A nanobody against the acidic helical face of DMP19

The surface covered by the nanobody was almost entirely helical and rich in glutamate and aspartate, with alanines, valines and an arginine among the acids. It belonged to a DNA mimic protein DMP19 C-terminal domain-containing protein from Propionibacteriaceae. All structures and binding effects here were computed rather than measured, and may be mistaken.

Target: MSDIDKIWNRAASGDGGEQGDEALAALLLFHGTVMNGGLVNALEVLDEEQIASAVEGYRFFGFDDAAALIVETQVELEDDADPEELEESKDGEFFDLIDDDETVYEALERKLADDPAAFAPIG

Starting nanobody: QVQLQESGGGLVQAGGSLRLSCAVSGSFFRILLMDWYRQAPGKQRELVASLFSNGTTYYADSVKGRFTITRDNAKNTVYLQMNSLKPEDTAVYYCHALVRDPGGRYSFEFYWGQGTQVTVSS

Structure prediction before any mutation:
Amino acid sequence: MSDIDKIWNRAASGDGGEQGDEALAALLLFHGTVMNGGLVNALEVLDEEQIASAVEGYRFFGFDDAAALIVETQVELEDDADPEELEESKDGEFFDLIDDDETVYEALERKLADDPAAFAPIG
Amino acid sequence: QVQLQESGGGLVQAGGSLRLSCAVSGSFFRILLMDWYRQAPGKQRELVASLFSNGTTYYADSVKGRFTITRDNAKNTVYLQMNSLKPEDTAVYYCHALVRDPGGRYSFEFYWGQGTQVTVSS
Repeated sequence: MSDIDKIWNRAASGDGGEQGDEALAALLLFHGTVMNGGLVNALEVLDEEQIASAVEGYRFFGFDDAAALIVETQVELEDDADPEELEESKDGEFFDLIDDDETVYEALERKLADDPAAFAPIG
Repeated sequence: QVQLQESGGGLVQAGGSLRLSCAVSGSFFRILLMDWYRQAPGKQRELVASLFSNGTTYYADSVKGRFTITRDNAKNTVYLQMNSLKPEDTAVYYCHALVRDPGGRYSFEFYWGQGTQVTVSS
């Protein structure tokens, strides 16, 4: 199991504790929720703290456009935009930005190489 | 076009306090997110605190309980109250915002301020 796989699996279990570990955990929770039910659904089922942590997690890994999309969709829903109209368009936009787990995995590889101290030591 | 201007930085002894301000000016429809980042010499820029338009806040663990982000919507200004300062907090602090531009319904841009130095002496 590679160091990346260990960090990934650790974050999925809520372990690690450093800024990068927490960023990855928040991202994976949100991302998994989007993959299961779409972006609007993720914004409906996750609480405000989970959403905020996910936004910062996406930004930590260099996905600024995805983070911006999450925030703008949240604001549009607060402003009573039609969820049906948002659902179809926003899911398409999100998947155009991050289309699979490999994209996230590659970002983790780059971040680990650039800032290894952001992640707890691998035992 | 949006401009972010930080103020309130300076030199302070460990254990002391500072309050940073970030005034947002220019032409915009709405501010969606306001952040403080910091960058120490030789280090990567790191997120310190965020304030979402709905009032939700986020803090990095290293500052939780010591720093507080607030806003004055009438002045389009966000504040960072920094208490119990440590030498490790020494950095240039940057204001950062996600803004909806007036020219496009779907045009969102991130803007950076120029930074303000905070130095915490031991």

Numbering ran sequentially along each chain, not by an antibody scheme. Each variant was made from and compared with the reference, the best design up to that point. The starting nanobody, the first reference, had no reliably modelled position on the target.

L32N and D35Q, both in CDR1, were together predicted to impair binding. They replaced a hydrophobic side chain and an acid with neutral amides. Neither this variant nor the reference could be placed with confidence, so no contact explained the result.

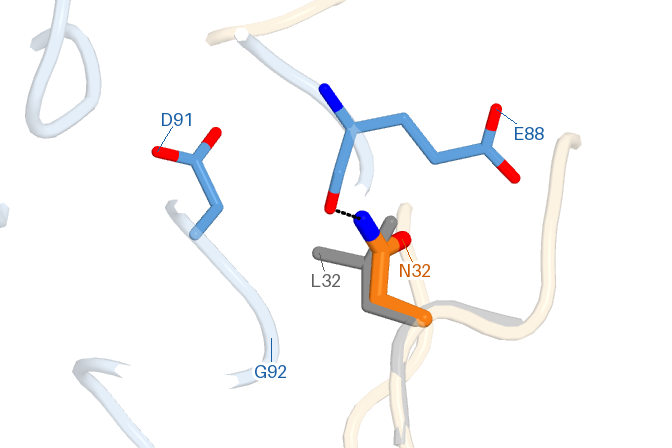
L32N near target E88, D91 and G92, with the old binder laid onto the new pose; in close-ups the old side chain is gray, the new one orange and target residues blue. In every panel, a dashed line is a polar contact in that particular model; only those that persist from model to model count as bonds in the text.

D35W with F52L in CDR2 was expected to hurt. A large indole replaced the acid and a smaller aliphatic group replaced the ring, but the binding mode remained uncertain.

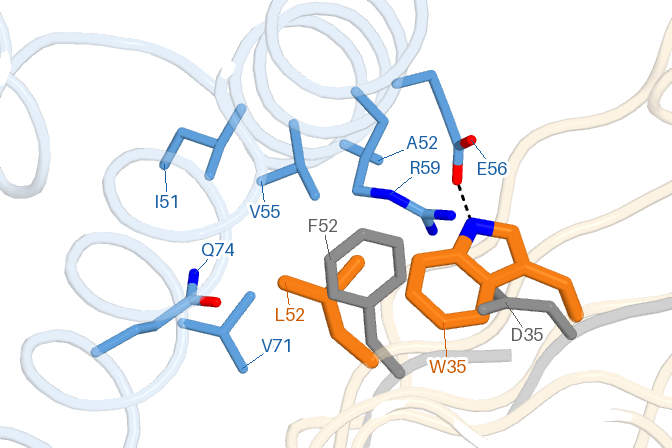
D35W and F52L with target A52, V55, E56, R59 and V71.

On its own, F52I was predicted to weaken binding. Isoleucine kept the position hydrophobic, hinting that the size or flatness of the ring mattered, though no dependable pose confirmed this.

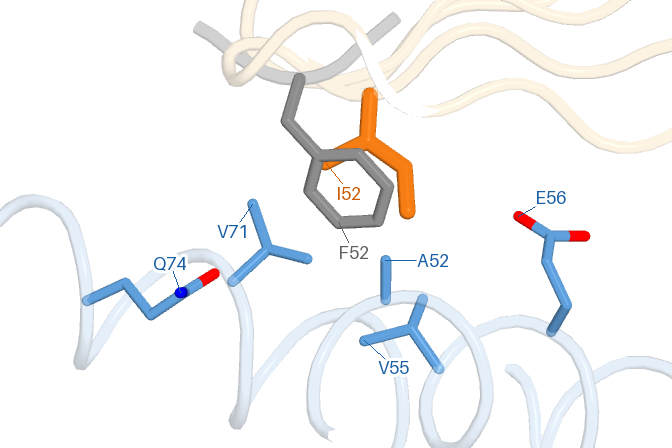
F52I with target A52, V55, E56, V71 and Q74.

Pairing R30V in CDR1 with F52L was expected to hurt as well. Giving up a positive charge could be costly against so acidic a protein, but the two effects could not be separated, and the placement stayed unresolved.

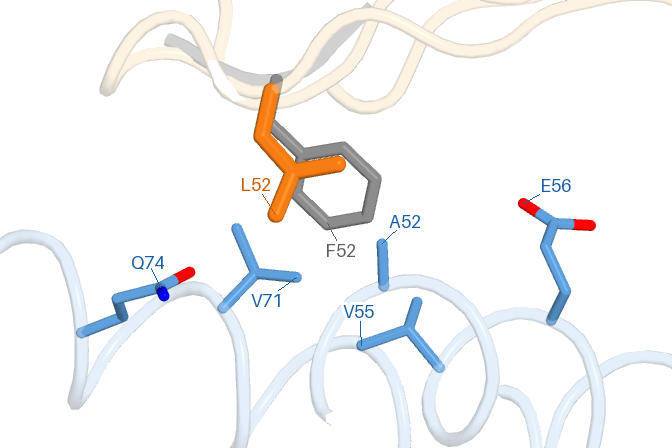
F52L with target A52, V55, E56, V71 and Q74.

R30Y alone was predicted to impair binding. Again there were no trustworthy contacts, but both substitutions at this position were consistent with a preference for the arginine's charge.

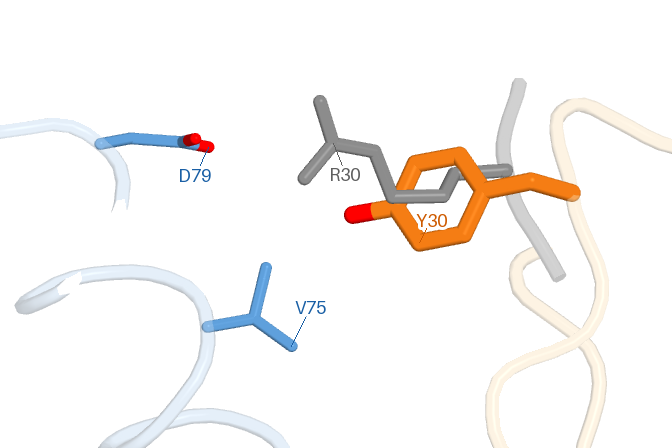
R30Y with target V75 and D79.

The combination of T56R in CDR2 and F108Y in CDR3 was expected to hurt. It added a positive charge and a ring hydroxyl without settling the pose, and neither mutation could be singled out.

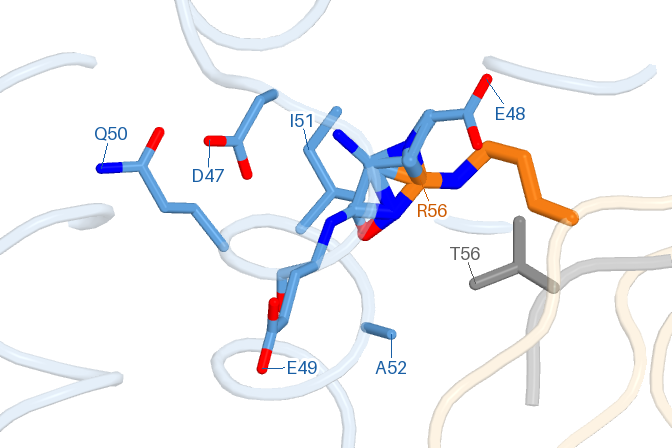
T56R with target D47, E48, E49 and A52.

S50K and F52H, both in CDR2, impaired predicted binding. A long cation replaced a small hydroxyl and the ring became more polar. With the complex still poorly defined, the cause was unclear.

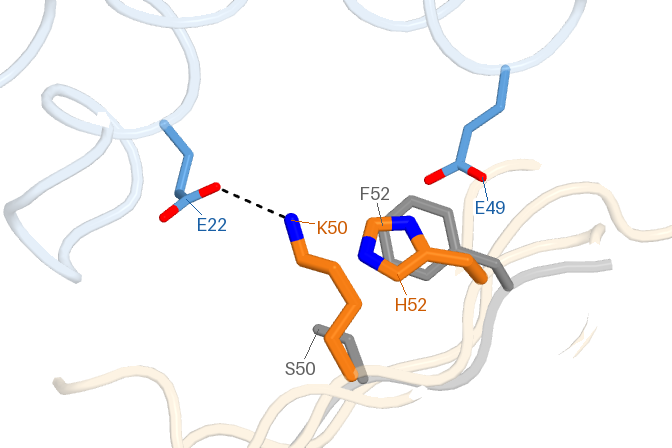
S50K and F52H with target E22 and E49, the old binder laid onto the new pose.

F52M was expected to hurt. The flexible methionine gave no reliable pose either. Every variant lacking the nanobody's F52 had fallen behind, suggesting that phenylalanine suited the position.

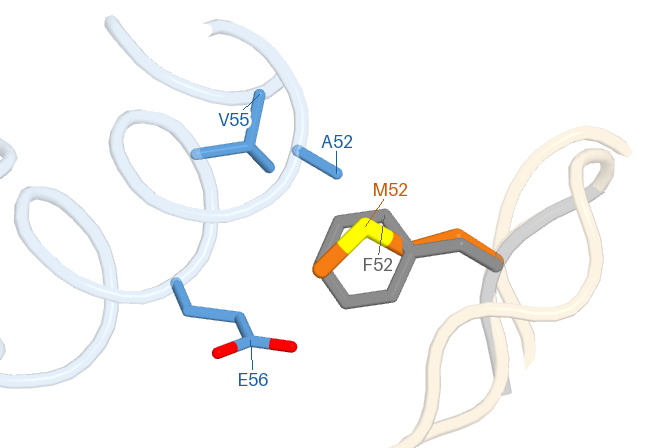
F52M with target A52, V55 and E56, the old binder laid onto the new pose.

F108V was predicted to improve binding greatly. The nanobody now took a well-defined position, with V108 resting against target E72. Valine is compact and β-branched, and may have favored a CDR3 shape that fitted the helix, since that modest contact hardly explained so large a gain. This variant became the reference.

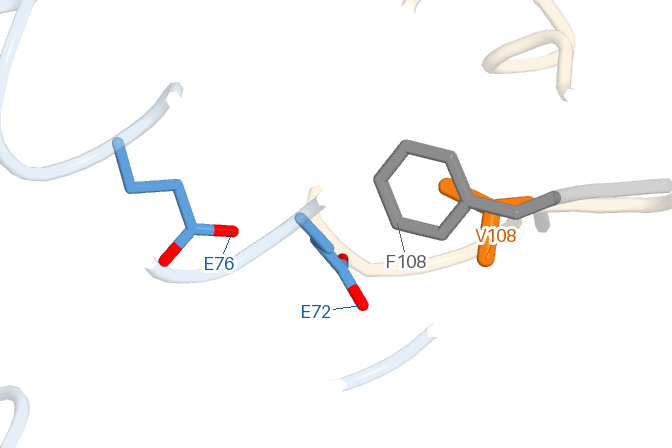
F108V with target E72 and E76.

S53Q with T56N, both in CDR2, was expected to hurt badly. Q53 only grazed target V75 and E78, as the serine had. T56 had lain against target E48 and hydrogen-bonded to it, whereas N56 made a hydrogen bond to its backbone and lost the packing. That loss may have contributed, although neither mutation was tested alone.

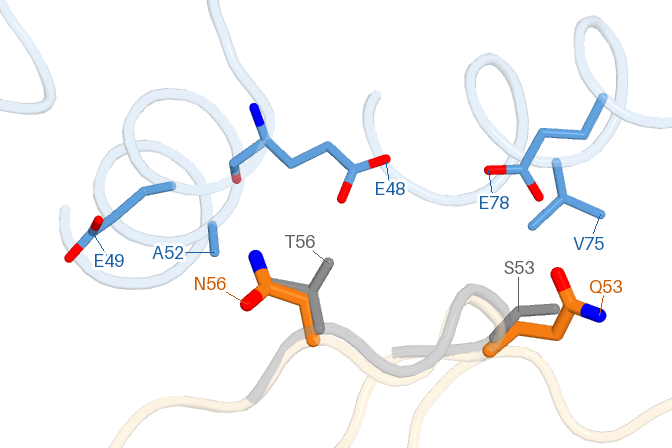
S53Q and T56N with target E48, E49, A52, V75 and E78.

A large drop in predicted binding followed S50N. The nanobody's S50 had hydrogen-bonded to target R59, and with asparagine the complex could no longer be placed reliably. An amide can also accept hydrogen bonds, so size or geometry was the likelier problem.

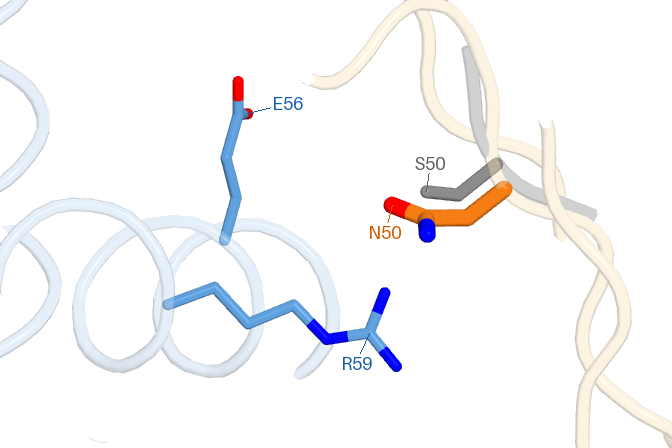
S50N with target E56 and R59.

L32R was predicted to impair binding severely. The leucine had nestled against target E72 and V75, and the arginine variant had no dependable pose. Despite the nearby acids, this spot seemed to call for nonpolar packing, a reading that also fitted the earlier variant containing L32N.

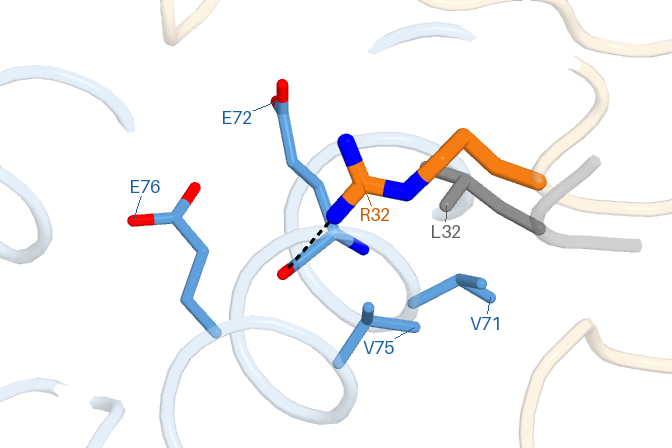
L32R with target V71, E72, V75 and E76.

S50H was expected to hurt considerably. The serine's hydrogen bond to target R59 gave way to an uncertain pose. Lysine, asparagine and histidine are all larger than serine, and each had appeared here in a poorer variant, suggesting little spare room.

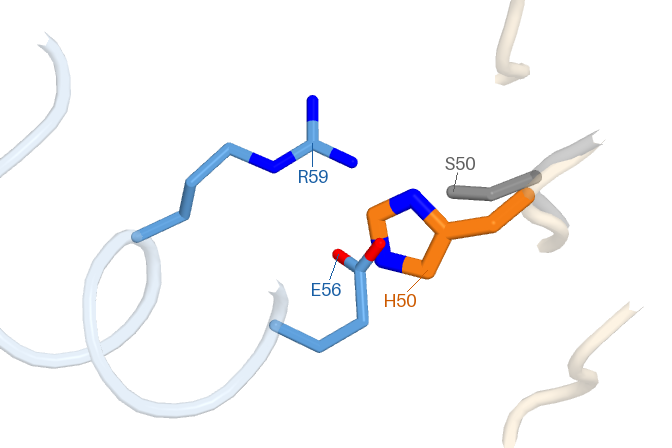
S50H with target E56 and R59, the variant laid onto the earlier design's pose.

In CDR3, F110W was expected to help a great deal. The phenylalanine had packed against target D64 and A68. Tryptophan kept the A68 contact, lay against R59 and hydrogen-bonded to the backbone of D64. Its broader ring and its NH donor, which phenylalanine lacks, plausibly accounted for the gain. The new reference carried F108V and F110W.

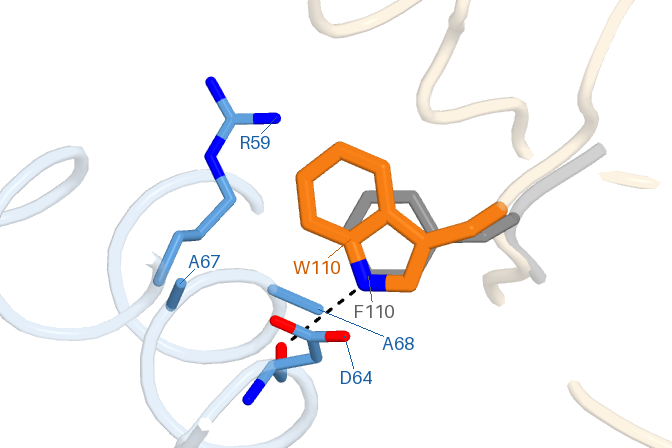
F110W with target R59, D64, A67 and A68.

Reverting V108F while introducing E109G was predicted to impair binding sharply. F108 touched target E72 as the valine had, and neither E109 nor G109 made a lasting contact. Elsewhere in CDR3, however, R100 lost its salt bridge with target E76. The bulkier ring, the flexible glycine or both may have disturbed the loop.

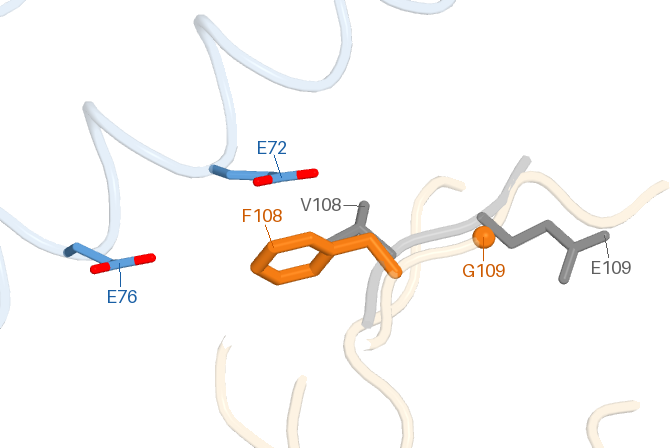
V108F and E109G with target E72 and E76.

S53N and Y58R, both in CDR2, were together predicted to improve binding. N53 kept the hydrogen bond that serine now made to target E78 and added packing against V75. Y58 had rested on target S53 and E56, whereas R58 formed salt bridges with E49 and E56 while lying along A52 and S53. The nanobody's S50 lost a hydrogen bond it had by then made to E56, but its D35 no longer sat unfavorably close to that same acid. Better charge matching was a plausible explanation, though the credit could not be divided. Both mutations were kept.

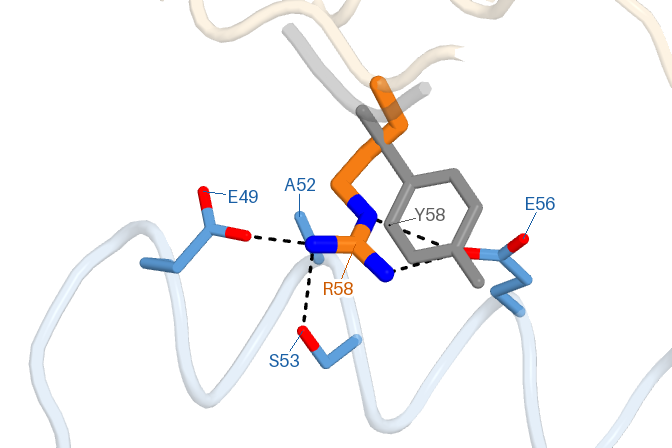
Y58R with target E49, A52, S53 and E56.

The best design overall thus carried S53N, Y58R, F108V and F110W. It had a confidently modelled interface and was predicted to bind far better than the starting nanobody.

Final nanobody: QVQLQESGGGLVQAGGSLRLSCAVSGSFFRILLMDWYRQAPGKQRELVASLFNNGTTRYADSVKGRFTITRDNAKNTVYLQMNSLKPEDTAVYYCHALVRDPGGRYSVEWYWGQGTQVTVSS

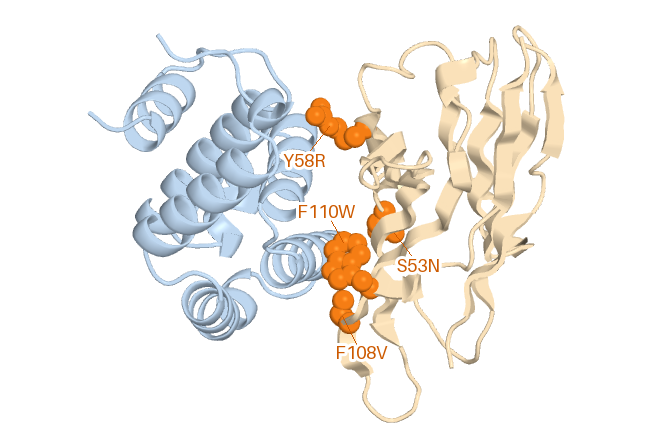
The final complex, with the target pale blue, the binder pale orange and side chains that differ from the start shown as orange spheres.

The predictions favored a binder that covered the target's nonpolar patches and met the surrounding acids with arginines. Hydrophobic L32, L33, F52 and L98 of the nanobody covered target A52, V55, A68, V71 and V75. Nanobody R30 paired with target D79, R58 with E49 and E56, and R100 with E72 and E76, while the amides of N53 and N54 hydrogen-bonded to E78. Target R59 was met by the acid D35, the polar Y37 and H96, and the indole of W110, which also reached the backbone of target D64. Several of these binder positions were never varied, so their roles rested on the modelled contacts alone.

The predictions also favored a compact valine at binder position 108 and a small serine at 50. They argued against enlarging 50, putting polar or charged groups at 32, replacing the phenylalanine at 52 or removing the charge at 30, although the evidence at 30 and 52 came from uncertain poses. Positive charge appeared useful where it could reach an acid without displacing hydrophobic packing or crowding a tight site.